The target is a bacterial DUF503 domain-containing protein.

Target sequence: MVVGVLRLDLQLWSPQNLKEKRAIVRRLLARLREHFPVSAAETGLQDLWQRCELGIVMVGSDEPLLQGVFGRIEEEIERLGVAEVSERFSEYLHY

Starting antibody Fv, numbered sequentially along each chain: VH: QVQLKQSDAELVKPGASVKISCKASGYTFTKGLIHWVKQKPEQGLDWIGYIFPNSGRTKYNEKFKDKVTLTADKSSSTASMHLNSLTSEDSAVYFCKRQLDVLEYWGQGTTLTVSS VL: DILMTQSHKFMSTSVGDRVSITCKASQDISEDLAWYQQKPGRSPKVLIYSASSRYTGVPDRFTGSGSGTDFTLTISNVQSEDLTDYFCQQTYELPFTFGVGTKLELK

Computed backbone of the complex, before any changes:
């Protein structure tokens, strides 16, 4: 059993206040949950309107498959044109 | 207002290289991303790739990966597409497009003609 | 790569009519589809994003519908300026892909 953990720091361009940021982040999280077999949440930087930290986890049978899904998640975020990934951390835990 | 002004039409020989530019104005150049699109007459469009001007980070359609290099110059607010080893298959109109969320702004297009 | 198919390359209509242009995806793309209009010698102009959301400034006679694999652009009360090219684009996954287009012509 492999557990993948992905933490993304995002830079947002369009929000002018926390309300707009939260709307963008909610839409983004809903989209990630719909398109990928992951659990995802905003896990930090909640009081910053131009920044967002996402925490993403997935369980699977082998690490390369999880790496592939995480790569596609980053592409999904970028192609939507709302944010750029500024920092990325991933870890794979084997049980 | 947001504008993308592309460089003038080019007539080039096979085997040469060319640079097509896309100068942005009316917005903060580092916000959003810029796509490039190829259109041949009477054919559909091909998505070439995108660039984030803020970081220089790119993604390419695999079909163009060895043909195209995308760059962005923050100091001049200009995105550029370099095409190498030109053949007649590269003759097309090329567009740049800015994306910010659902907002889209297109350049006027640049016609490239590769002729022997 | 996701293939986008527009089954009719040409469609004939008259001013004031209602016409529907179809686009089919080779796999489920949810609602990640845009419709574009392009006049000769000009850049594409987005009409519809997310399958059914009208872009700012687009007249309400343009309506997008569908999800999954089957999508439709409907033009009600066709105007003379609408007699041009229309194509779809999927934005579900890279590489983004386009339909080859449907030219709307005067009957």

All structures and binding effects described here are computed, and none has been measured.

What do heavy-chain p.Lys31Ile and p.Phe52Ile do to the starting design?

Result: Predicted binding is improved, and this variant becomes the incumbent, the design that subsequent substitutions build on. Both positions, in CDR-H1 and CDR-H2, still touch target Trp13. Position 52 keeps target Glu78 but leaves Glu84, while heavy-chain Tyr50 and Asn54 gain packing against those glutamates. The smaller residue may let its neighbors settle, outweighing a lost salt bridge between light-chain Asp32 and target Arg79, though neither substitution is tested alone.

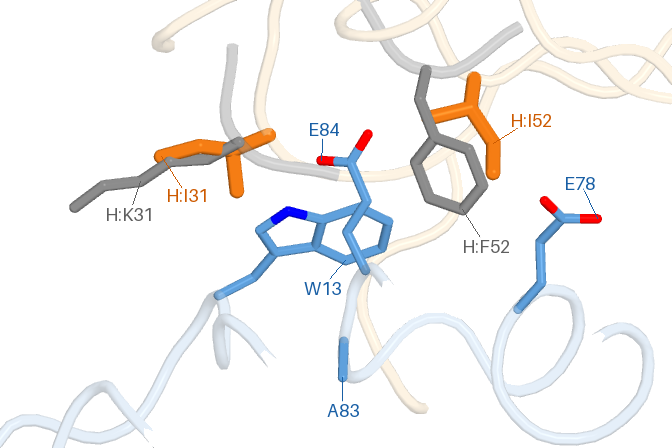
Heavy-chain p.Phe52Ile and p.Lys31Ile, with old side chains gray, new ones orange, and target Trp13, Glu78 and Glu84 blue. Dashes in these pictures mark polar contacts in a single prediction; the text counts only contacts that most of the models share.

How do heavy-chain p.Ile52Phe, p.Leu100Pro and p.Asp101Gly fare?

Result: Computed binding drops sharply, leaving no reliable bound arrangement. In the incumbent's CDR-H3, Leu100 rests against target Trp13 and Ser14, while Asp101 forms a salt bridge with target Arg27 and a backbone hydrogen bond with Gly81. Proline and glycine may unsettle this loop as its charge disappears.

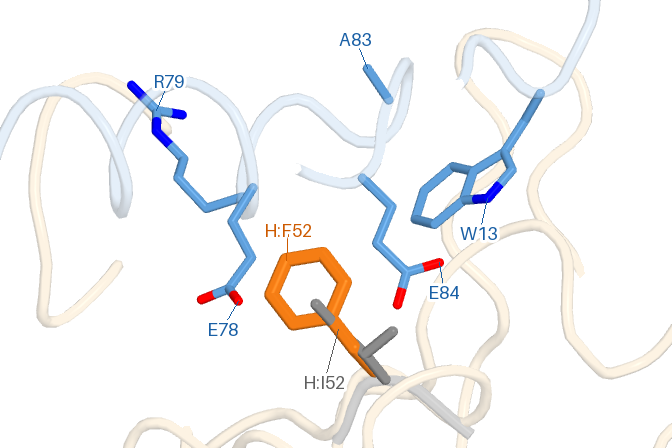
Heavy-chain p.Ile52Phe, overlaid on the incumbent's pose near target Trp13, Glu78 and Glu84.

What about light-chain p.Ser30Lys and p.Phe96Tyr?

Result: Predicted binding is reduced. Tyr96 in CDR-L3 adds a hydrogen bond to target Arg79, but Lys30 in CDR-L1 only touches target Glu34, where serine made a hydrogen bond. Heavy-chain Ile52 and Leu100 also lose their packing against target Trp13, so the losses seem to outweigh the new bond.

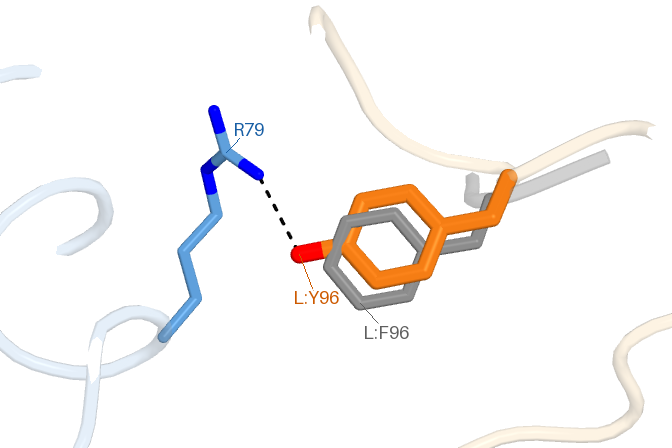
Light-chain p.Phe96Tyr beside target Arg79.

What happens with heavy-chain p.Leu100Ile and p.Asp101Ile plus light-chain p.Tyr92His?

Result: The calculation strongly disfavors this step and cannot place the antibody reliably. Isoleucine cannot replace the salt bridge to target Arg27, and histidine may fit against target His35 less well than tyrosine.

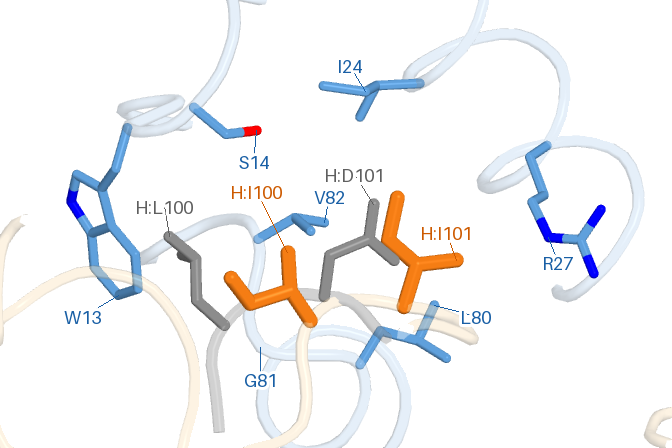
Heavy-chain p.Asp101Ile and p.Leu100Ile near target Trp13, Arg27 and Val82.

What comes of heavy-chain p.Asp101Pro with light-chain p.Thr91Val?

Result: Predicted binding falls steeply, and the pose is uncertain. Proline lacks both aspartate's charge and a backbone NH. Light-chain Thr91 bonds to target Arg31 and Arg79 through its backbone, so any harm from valine is probably indirect.

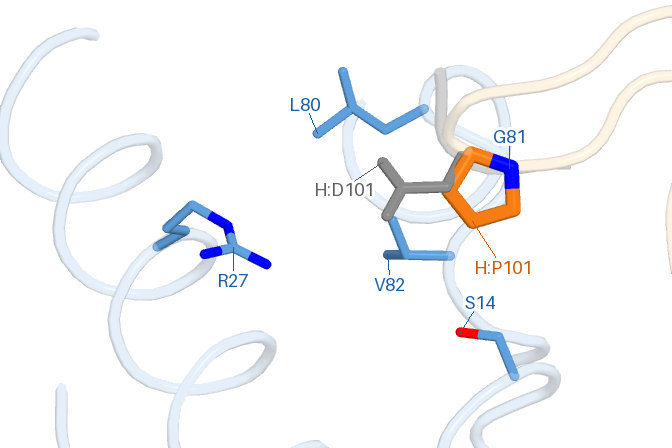
Heavy-chain p.Asp101Pro near target Arg27, Gly81 and Val82.

How does heavy-chain p.Ile52Gly combine with light-chain p.Asp32Arg and p.Tyr92Lys?

Result: The trio is predicted to diminish binding greatly, with no dependable complex. Glycine removes a side chain touching target Trp13 and Glu78. Light-chain Asp32 pairs with target Arg31 in the incumbent, so new positive charges nearby probably turn attraction into repulsion.

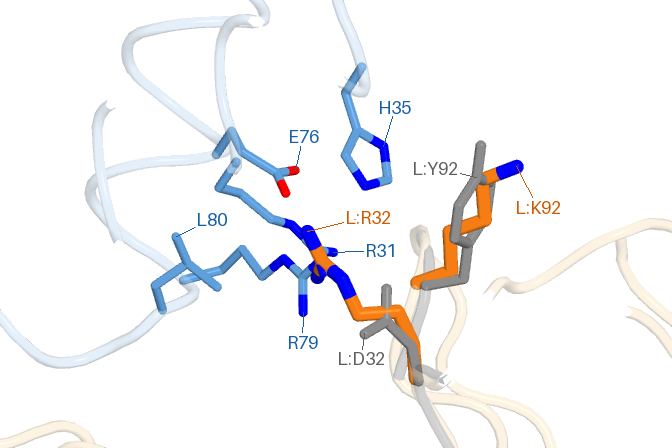
Light-chain p.Asp32Arg and p.Tyr92Lys, overlaid on the incumbent's pose near target Arg31, His35 and Arg79.

What follows from heavy-chain p.Leu33Phe and p.Arg57Asn?

Result: Computed binding goes far down, and no convincing pose emerges. Neutral asparagine cannot keep the CDR-H2 salt bridge to target Glu78, and phenylalanine may crowd leucine's spot beside target Trp13.

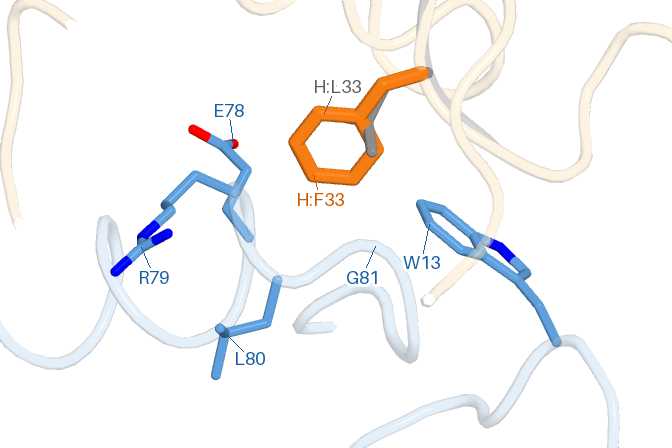
Heavy-chain p.Leu33Phe, overlaid on the incumbent's pose near target Trp13, Glu78 and Arg79.

What do heavy-chain p.Val102Phe and light-chain p.Glu93Lys bring?

Result: Predicted binding is essentially unchanged, so the incumbent stays. Phe102 reaches target Arg27, whereas valine has no consistent contact. Light-chain position 93 only grazes target Arg79 with either charge.

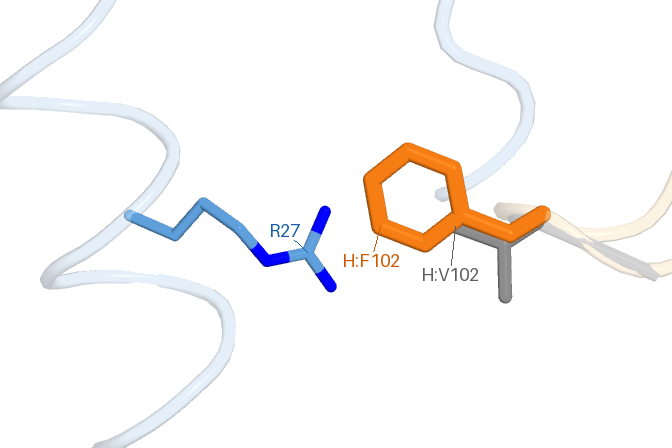
Heavy-chain p.Val102Phe beside target Arg27.

How about heavy-chain p.Ile31Phe, p.Gly32Leu and p.Arg57Asn?

Result: This step is heavily disfavored by the calculation, which finds no trustworthy pose. Position 57 again loses the charge that pairs with target Glu78, and the bulkier CDR-H1 residues may not fit around target Trp13.

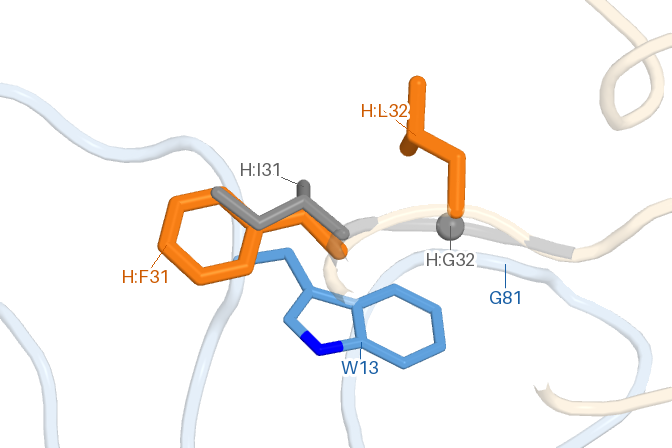
Heavy-chain p.Ile31Phe and p.Gly32Leu, overlaid on the incumbent's pose near target Trp13 and Gly81.

What happens when heavy-chain p.Arg57Lys and p.Val102Phe join light-chain p.Phe96Leu?

Result: Computed binding goes up, and all three enter the incumbent. Lys57 preserves the salt bridge to target Glu78, and Phe102 lies against target Arg27. Leu96 only brushes target Arg79, where phenylalanine packed, and heavy-chain Tyr50 loses its contacts with target Glu78. The new ring may help, but it brought no net gain alongside light-chain p.Glu93Lys, so the contacts do not fully explain the improvement.

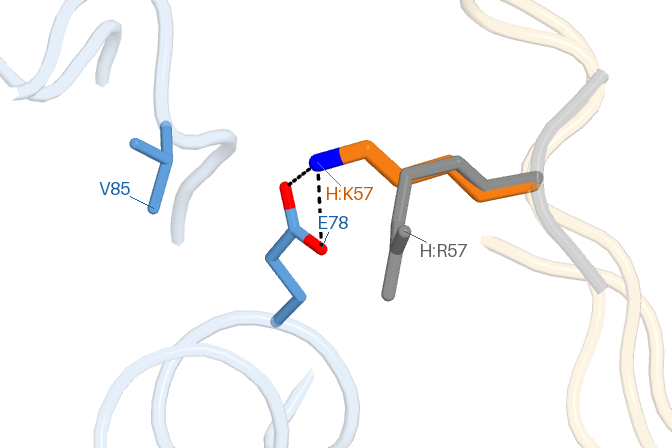
Heavy-chain p.Arg57Lys near target Glu78 and Val85.

Where do heavy-chain p.Tyr50Glu and light-chain p.Leu96Ile lead?

Result: The pair is predicted to diminish binding. Tyr50 lies against target Arg79, but glutamate hardly reaches it despite the complementary charge, and Ile96 has no consistent target contact. This arginine seems better served here by an aromatic surface.

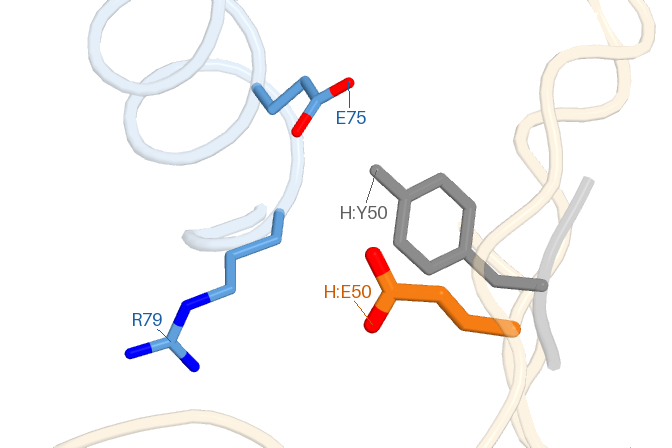
Heavy-chain p.Tyr50Glu near target Glu75 and Arg79.

What is the effect of heavy-chain p.Ile31Leu and p.Leu33Trp?

Result: Predicted binding is greatly reduced. Leu31 still touches target Trp13, and Trp33 spreads onto target Glu78, Gly81 and Ala83. However, heavy-chain Ile52 leaves target Trp13, and heavy-chain Gln99 loses its hydrogen bond to target Leu80. The large ring may win its contacts by displacing its neighbors.

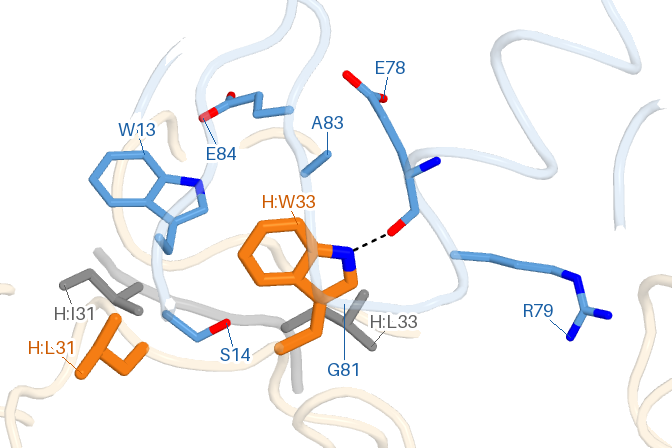
Heavy-chain p.Leu33Trp and p.Ile31Leu near target Trp13, Glu78, Arg79 and Gly81.

How does heavy-chain p.Leu33Asn fare with light-chain p.Ser30Arg and p.Asp32Glu?

Result: Computed binding goes down. Asn33 trades packing against target Trp13 for hydrogen bonds to the target backbone at Glu78 and Arg79. Light-chain Glu32 keeps the bridge to target Arg31, but hydrogen bonds vanish from light-chain position 30 to target Glu34 and from heavy-chain Asn54 to target Glu84. The new polar contacts apparently do not compensate.

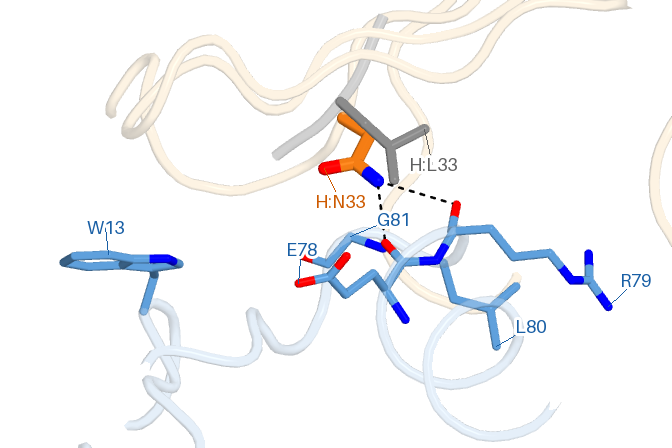
Heavy-chain p.Leu33Asn near target Trp13, Glu78 and Arg79.

What about heavy-chain p.Leu33Asp and p.Lys59Arg with light-chain p.Leu96Gln?

Result: Predicted binding is much weaker, with no reliable pose. Aspartate may be costly to bury beside target Trp13, and arginine may not reproduce lysine's fit with target Glu75. Glutamine replaces a residue that only skims target Arg79.

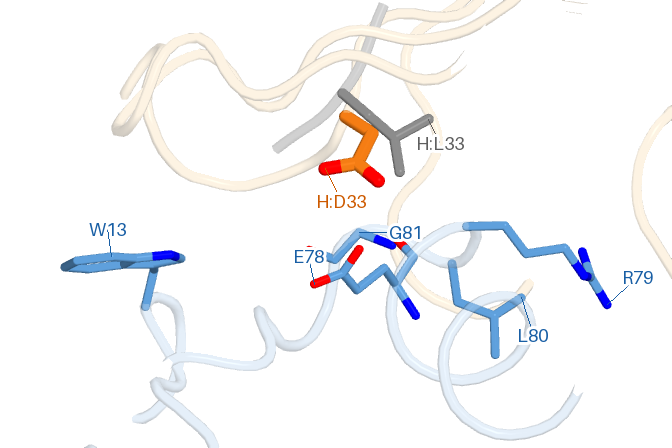
Heavy-chain p.Leu33Asp near target Trp13, Glu78 and Arg79.

What do heavy-chain p.Gly32Val and p.Gln99Lys do alongside light-chain p.Leu94Val?

Result: The calculation strongly disfavors them and leaves the complex uncertain. Val32 adds bulk near target Trp13, Lys99 may disrupt glutamine's bond to the target Leu80 backbone, and Val94 shortens a side chain resting on target Arg79.

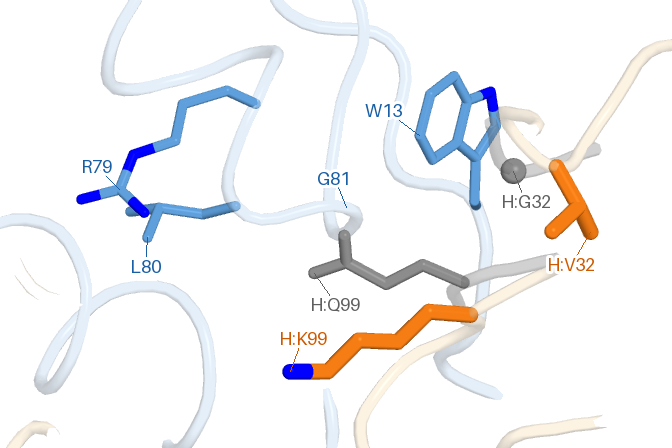
Heavy-chain p.Gln99Lys and p.Gly32Val, overlaid on the incumbent's pose near target Trp13 and Leu80.

What comes of heavy-chain p.Asp101Gly and p.Phe102Arg plus light-chain p.Leu94Ile?

Result: Computed binding plunges, and no credible pose remains. Removing an acid and adding arginine beside target Arg27 probably creates repulsion. The effect of Ile94 near target Arg79 cannot be separated out.

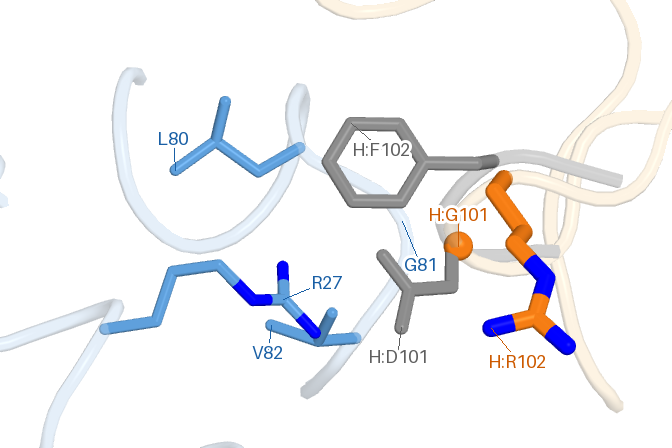
Heavy-chain p.Asp101Gly and p.Phe102Arg, overlaid on the incumbent's pose near target Arg27 and Val82.

How do heavy-chain p.Ile31Glu and p.Ile52Leu compare with the incumbent?

Result: Predicted binding is about the same, and neither is kept. Both still touch target Trp13, and Leu52 retains target Glu78 while losing Glu84. Position 31 apparently need not be hydrophobic, perhaps because the carbon stem of a charged side chain also packs against the ring.

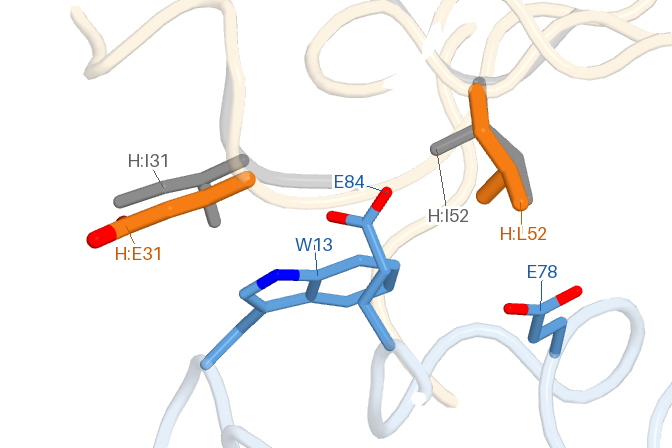
Heavy-chain p.Ile52Leu and p.Ile31Glu near target Trp13, Glu78 and Glu84.

What happens with heavy-chain p.Lys59Asn and p.Asp101Tyr plus light-chain p.Leu94Arg?

Result: This step is predicted to diminish binding substantially. Arg94 takes over the salt bridge to target Glu75 that position 59 loses. Tyr101 touches target Arg27, Leu80 and Val82 but offers no negative charge. Heavy-chain Tyr50 and Asn54 also let go of target Arg79 and Glu84, respectively, suggesting a wider disturbance.

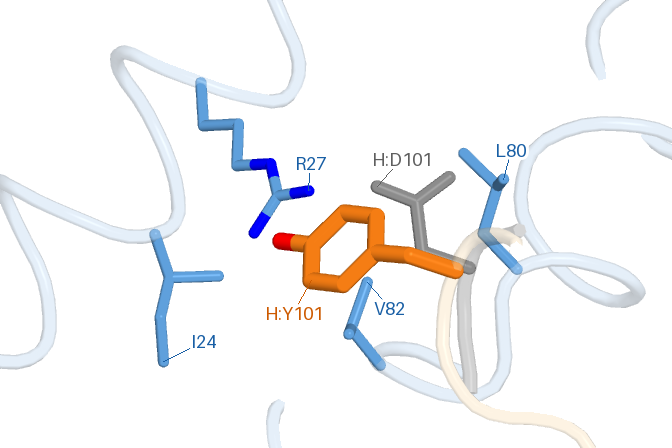
Heavy-chain p.Asp101Tyr near target Arg27, Leu80 and Val82, with the incumbent overlaid on the new pose.

The best design overall carries heavy-chain p.Lys31Ile, p.Phe52Ile, p.Arg57Lys and p.Val102Phe with light-chain p.Phe96Leu. Its predicted binding is greatly improved over the start, and its interface is modelled with confidence.

Final sequence: VH: QVQLKQSDAELVKPGASVKISCKASGYTFTIGLIHWVKQKPEQGLDWIGYIIPNSGKTKYNEKFKDKVTLTADKSSSTASMHLNSLTSEDSAVYFCKRQLDFLEYWGQGTTLTVSS VL: DILMTQSHKFMSTSVGDRVSITCKASQDISEDLAWYQQKPGRSPKVLIYSASSRYTGVPDRFTGSGSGTDFTLTISNVQSEDLTDYFCQQTYELPLTFGVGTKLELK

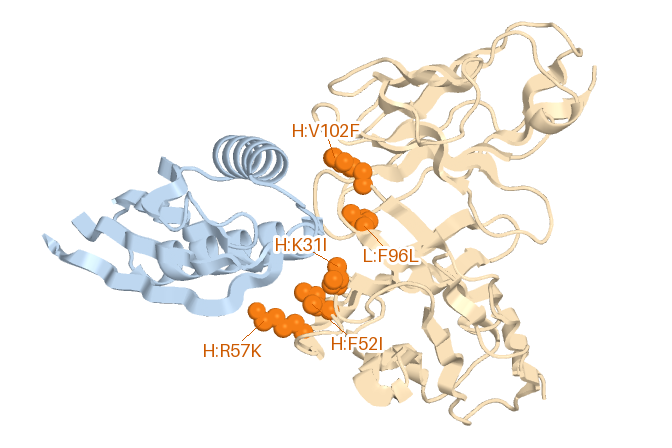
The final complex, with the target pale blue, the binder pale orange and the substituted side chains as orange spheres.

The predictions favor matching this target's charges: acids at heavy-chain 101 and light-chain 32 for target Arg27 and Arg31, and bases at heavy-chain 57 and 59 for target Glu78 and Glu75. Around target Trp13, they favor medium-sized aliphatic residues at heavy-chain 33, 52 and 100, with glycine at 32 and more latitude at 31.

The favored design also flanks target Arg79 with heavy-chain Tyr50 and light-chain Leu94. It keeps hydrogen bonds from heavy-chain Asn54 and Gln99, light-chain Ser30, and the backbone of light-chain Thr91 and Tyr92.

Because substitutions come in groups, these preferences are inferences. Still, the calculations argue against replacing heavy-chain Asp101, neutralizing heavy-chain 57, putting aromatic or polar residues at heavy-chain 33, or adding positive charge beside target Arg27 and Arg31. They also caution against gaining contacts at one position at the expense of its neighbors.